# Fitting a nanobody to a PIN domain nuclease

This site on a bacterial PIN domain nuclease poses a problem of mixed chemistry. Leucines and a methionine sit among charged side chains, and the helices give way to loops and strands with accessible backbone. A binder has to cover the greasy parts without stranding polar groups that would otherwise bond to water.

Target: MLLDSNIFIYAVLPQNDKLRNWLSKQDIAASDITRLEVLGYHQLNESDLELFQRLFAMCRIYPVTLSTIESAIQLRRQKKMTLGDSIIAATALENKESLATRNAKDFAWINGLKVIDPFTHV

Starting nanobody: QVQLQESGGGLVQAGGSLRLSCAASGSTFRTWLMTWYRQAPGKQREWVATMSSSGSLTYASSVEGRFTLSRDNAKNTVYLQMNSLKPEDTAVYYCNLATLVGEYWGQGTQVTVSS

Modelled complex:
Amino acid sequence: MLLDSNIFIYAVLPQNDKLRNWLSKQDIAASDITRLEVLGYHQLNESDLELFQRLFAMCRIYPVTLSTIESAIQLRRQKKMTLGDSIIAATALENKESLATRNAKDFAWINGLKVIDPFTHV
Amino acid sequence: QVQLQESGGGLVQAGGSLRLSCAASGSTFRTWLMTWYRQAPGKQREWVATMSSSGSLTYASSVEGRFTLSRDNAKNTVYLQMNSLKPEDTAVYYCNLATLVGEYWGQGTQVTVSS
């Protein structure tokens, strides 16, 4: 299950114990674009950096390859998408991962992509 | 609940080998880190090596090329193969399981490397 950036941000918040418990029972993954979005944030403090690095160390990490970019191009030609959303969706499709997000409507039009809102399970 | 048990420690001559085991019982976690630490008398606990549930392996520079992590999923066990052992590797070795909901520690196993 490939997590978007927001799910990583929610997973480190103290109040989200139920989300963390549910995620602990899943095979979780991330794209390198998500590592860039989360770890590259200019206002990220040292304690949050350590929490996110530990969380990413538990994940399967998918690189952004040339194949990923070609698939993301095809998606962006079909509908308006951010660069990040197109790369995450392409990564999930290529690796046969479901996509975990709070914004399921942004991805619902993509054929063959299973979209999960983790908060429907908590 | 989750319990970790280390085994495979002992006395060995310099240049020798040992294989440590960390067996987990009661674990249902699919996402985790398993880490080996060591502590020599009078010293701080030192990171040795880490395995992720996705199969990522990382090693401290002092042990890289000499120590190898592996696992047996059927036995729910992670192994630390220690080769080319040195007197400076003498310590109590602990396994640690980190999950999204907590950490778990074994009781430790003594490794003693004589010159």

Numbering runs sequentially along each chain, not by an antibody scheme. All structures and binding effects here are computed, and only experiments could confirm them.

The binder starts with CDR1 along the target's S24 to I28, CDR2 beside A57 to R60, and CDR3 against the helical residues around L23 and M58. Each variant is built on the current lead, initially this design, and compared with it.

## Variant 1

Q: What do F29V, S54G and T99I do together?

A: The variant ranks lower. The binder's F29 (CDR1) rested on the target's S24, S54 (CDR2) hydrogen-bonded to the C59 backbone and touched R60, and T99 (CDR3) grazed M58. No reliable binding geometry emerges, and blame cannot be divided.

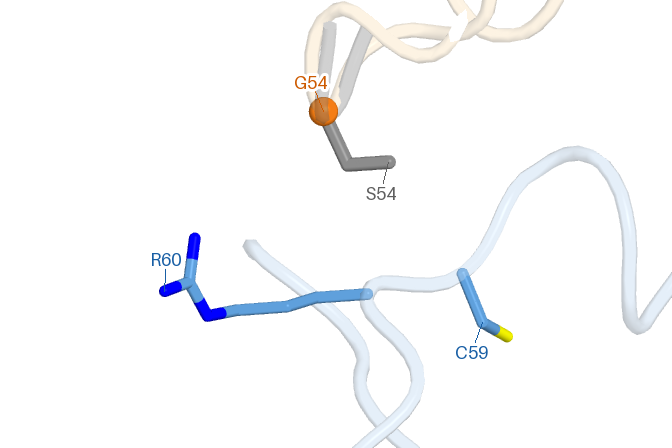
S54G near the target's C59 and R60, overlaid on the earlier pose, with the old side chain gray, the new orange and the target blue. In every panel, a dashed line is a polar contact in that particular model; the text follows the consensus of the predictions, so the two can differ.

## Variant 2

Q: How does S52L fare in CDR2?

A: It underperforms in silico. Serine only brushed the target's A57, and with leucine the complex cannot be placed with confidence. There may be too little room.

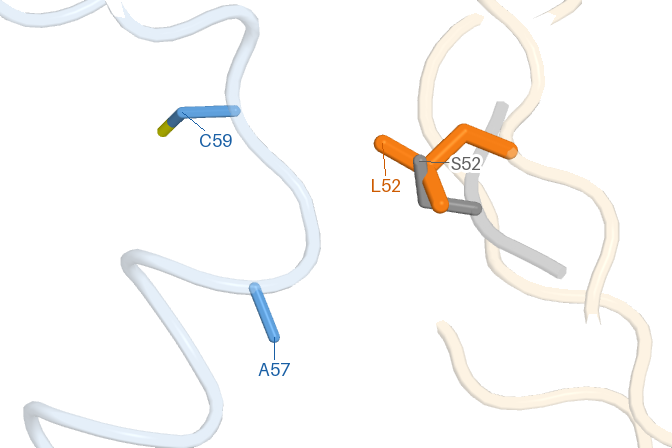
S52L beside the target's A57 and C59.

## Variant 3

Q: What about F29W, T99Q and L100S?

A: They come out behind in the prediction, with an uncertain pose. In CDR3, the binder's L100 covered the target's R20, L23, S24, L55 and M58. Serine offers far less nonpolar surface, though the two enlarged side chains could also be responsible.

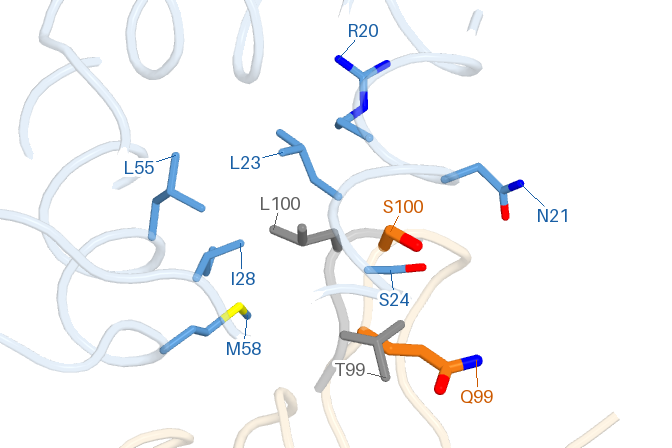
L100S and T99Q overlaid on the earlier pose, near the target's L23, S24 and M58.

## Variant 4

Q: What happens with S54P?

A: It ranks far higher and becomes the current lead. Serine's hydrogen bond to the target's C59 backbone gives way to a proline ring lying against M58, C59 and R60. That compact nonpolar contact, perhaps with a stiffer CDR2, seems to outweigh the lost bond.

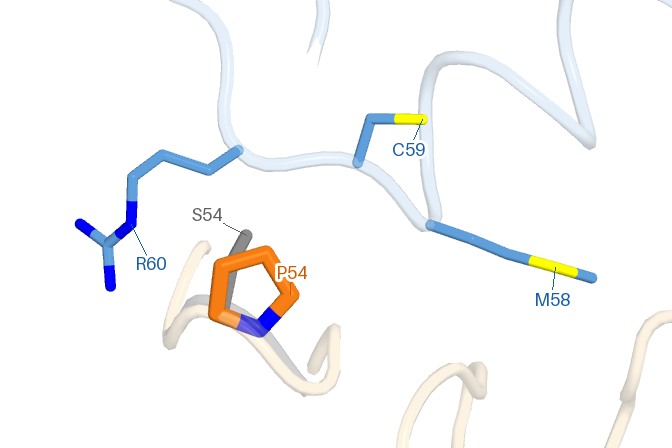
S54P with the target's M58, C59 and R60.

## Variant 5

Q: How does P54I compare?

A: It falls far behind in the prediction. Proline's fit against the target's M58 to R60 is replaced by no dependable pose. Isoleucine is hydrophobic too, so the ring's shape or backbone restraint probably matters.

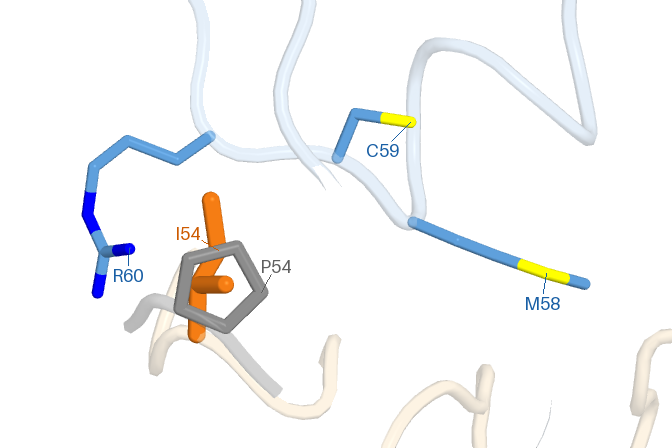
P54I with the target's M58, C59 and R60.

## Variant 6

Q: What comes of W32A, P54V and L100Y?

A: The trio underperforms badly in silico, and its placement is unresolved. It removes a CDR1 tryptophan that skimmed the target's M58, along with the proline and leucine that also met M58. Any of these could be costly.

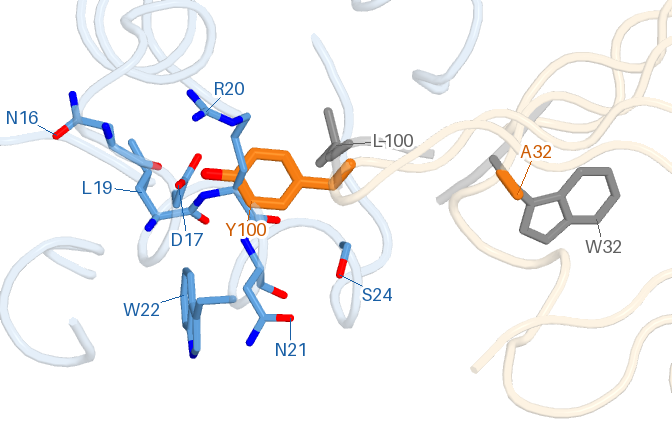
L100Y and W32A overlaid on the earlier pose, with target residues including R20, N21 and S24.

## Variant 7

Q: And F29Y, P54I and L100V?

A: This variant ranks much lower, with no trustworthy pose. The edits alter the residues facing the target's S24, M58 to R60, and the L23 patch. P54I already had this effect alone, so we learn little about the others.

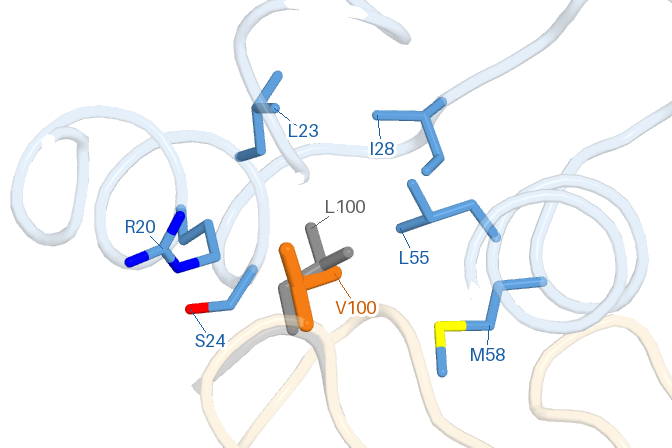
L100V among target residues including L23, L55 and M58.

## Variant 8

Q: What does T31Y do in CDR1?

A: It comes out far behind in the prediction. Threonine hydrogen-bonded to the backbones of the target's S24 and Q26 while nestling against I28 and M58. Tyrosine yields no convincing arrangement, plausibly because its ring is too large here.

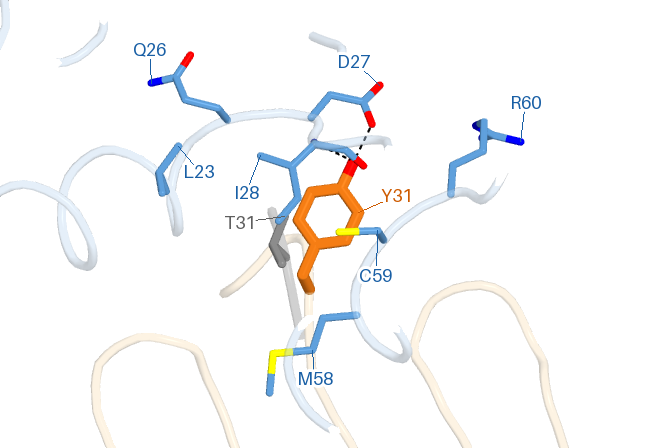
T31Y near the target's Q26, I28 and M58.

## Variant 9

Q: How does L33K play out in CDR1?

A: It ranks lower. Leucine sat against the target's A57 and M58, which lysine hardly reaches. A flexible, charged chain is probably a poor cover for these nonpolar residues.

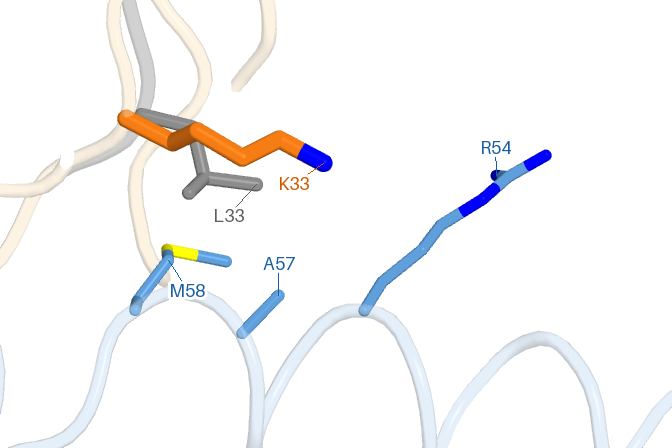
L33K with the target's R54, A57 and M58.

## Variant 10

Q: What is the effect of L100D?

A: The variant underperforms by a wide margin in silico. Leucine's contacts with the target's L23, L55, M58 and neighbors give way to an uncertain pose. Despite the nearby R20, burying a carboxylate on this patch likely costs too much.

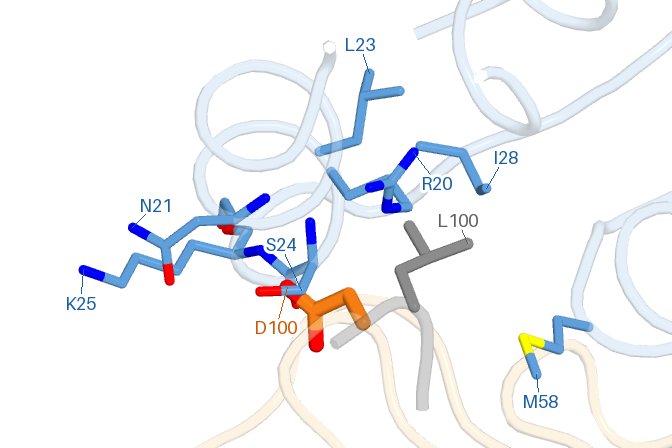
L100D overlaid on the earlier pose, near the target's R20, L23 and M58.

## Variant 11

Q: Where does F29H land?

A: It comes out ahead in the prediction and is carried forward. Like phenylalanine, histidine leans on the target's S24, but it also hydrogen-bonds to it. A polar ring may suit this small polar partner.

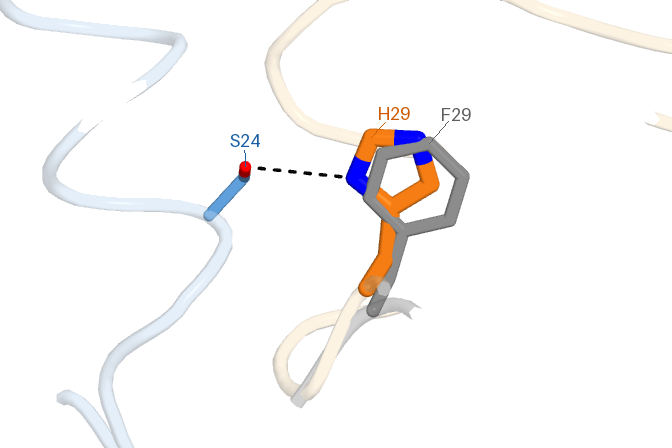
F29H beside the target's S24.

## Variant 12

Q: What does S52T change?

A: It ranks lower than the current lead. Both serine and threonine make only glancing contact with the target's A57, so the contacts do not explain the drop.

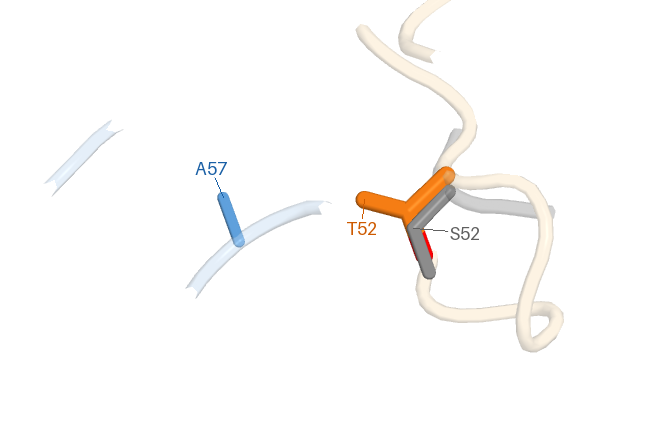
S52T beside the target's A57.

## Variant 13

Q: How do R30K, T31N and S52T work in combination?

A: They outperform the current lead in silico, and all three are kept. In CDR1, K30 preserves arginine's salt bridge to the target's D27 and backbone bond to S24. N31 retains contact with I28 and M58 and the bond to the Q26 backbone, while trading the S24 backbone for that of L23. T52 settles more firmly on A57.

Elsewhere, the binder's L33 reaches the target's R54 and its S53 bonds to the M58 backbone, while H29 loses its bond to S24. No single edit can take the credit, and S52T ranked lower alone, so context appears to matter.

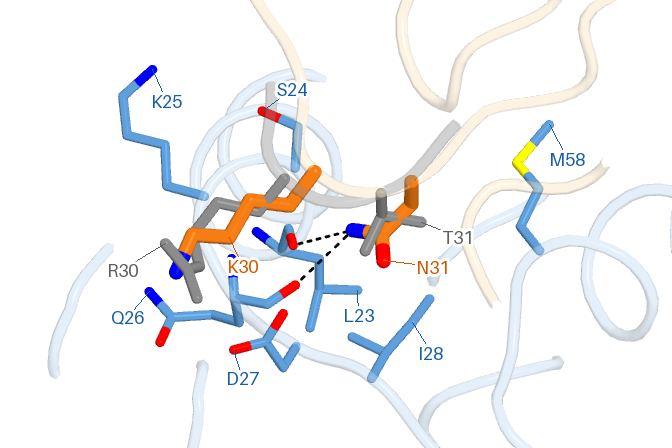
T31N and R30K along the target's L23 to I28 and M58.

## Variant 14

Q: What happens on reverting with P54S?

A: The reversion comes out behind in the prediction. Where proline pressed against the target's M58, C59 and R60, serine just skims A57, C59 and R60. This supports the idea that the ring's close fit helps.

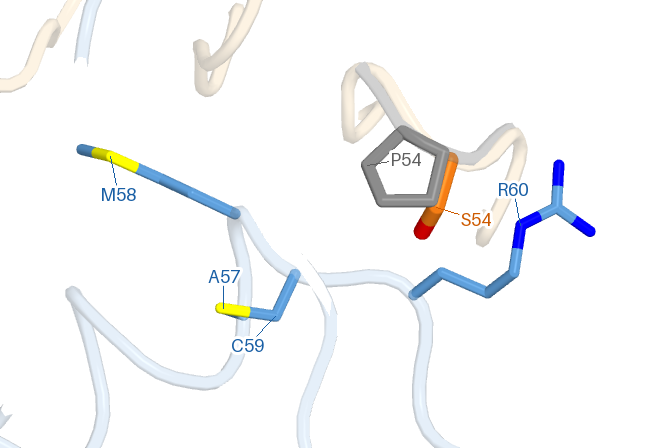
P54S with the target's A57 to R60.

## Variant 15

Q: What do N31S, T99R and V101I bring?

A: They rank far lower. S31 keeps the bond to the target's Q26 backbone but swaps the L23 bond for one to S24. In CDR3, R99 bonds through backbone to the target's R54, and I101 adds D17 to valine's contacts with R20 and N21. The binder's H29 regains its S24 bond and L100 gains R20, while L33 loses R54. Added contacts evidently guarantee nothing, and no culprit is isolated.

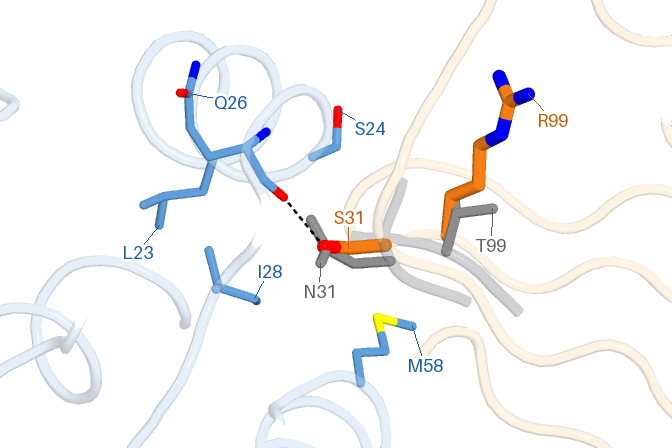
N31S and T99R with target residues including L23, Q26 and M58.

## Variant 16

Q: How does W32I fare?

A: It underperforms sharply in silico. Both residues merely graze the target's M58, leaving the result unexplained by contacts. Tryptophan might support the binder's own loops.

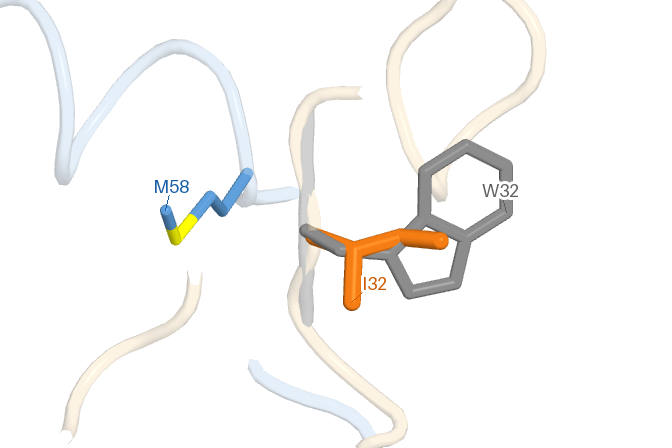
W32I near the target's M58.

## Variant 17

Q: What follows from L33S?

A: It ends up far behind in the prediction. Leucine spanned the target's R54, A57 and M58, whereas serine keeps only a faint touch on M58. The binder's T52 gains a bond to the A57 backbone, but L100 loses M58. The smaller residue seems to leave the methionine poorly covered.

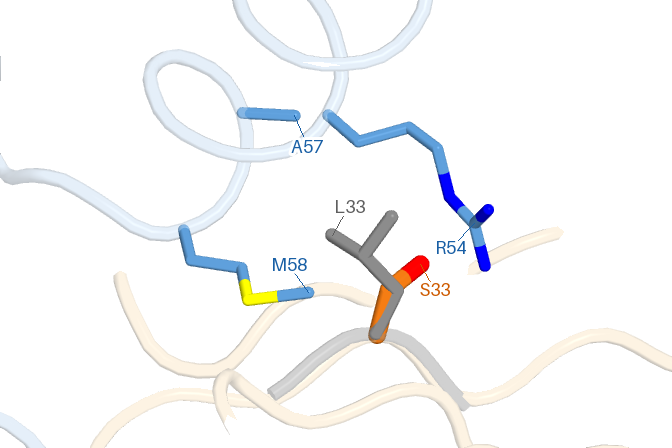
L33S with the target's R54, A57 and M58.

## What this target wants

The best design is variant 13, carrying F29H, R30K, T31N, S52T and S54P. It ranks far higher than the start, with a confidently predicted interface.

Final nanobody: QVQLQESGGGLVQAGGSLRLSCAASGSTHKNWLMTWYRQAPGKQREWVATMTSPGSLTYASSVEGRFTLSRDNAKNTVYLQMNSLKPEDTAVYYCNLATLVGEYWGQGTQVTVSS

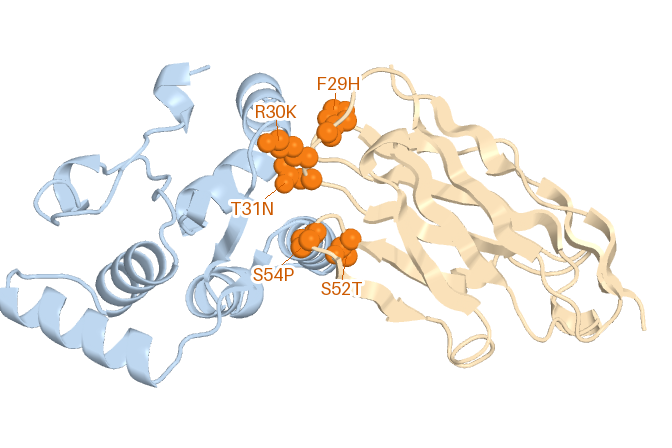
The final complex, target pale blue and binder pale orange, with changed side chains as orange spheres.

The predictions favor nonpolar cover around the target's M58: leucine at binder positions 33 and 100, and proline at 54, the largest single gain. The binder's V101 extends the interface to the target's R20 and N21.

Around that core, they favor polar partners for the target's backbone: a compact residue such as asparagine at binder position 31, bonding to L23 and Q26, and serine at 53, bonding to M58. A positive side chain at 30 pairs with the target's D27. Histidine is preferred to phenylalanine at 29, although its hydrogen bond does not persist, and tryptophan is worth keeping at 32 despite its scant contact.

The predictions argue against lysine or serine at binder position 33, aspartate at 100, isoleucine or serine in place of proline at 54, and bulky residues at 31 or 52. Threonine at 52 is supported only alongside K30 and N31.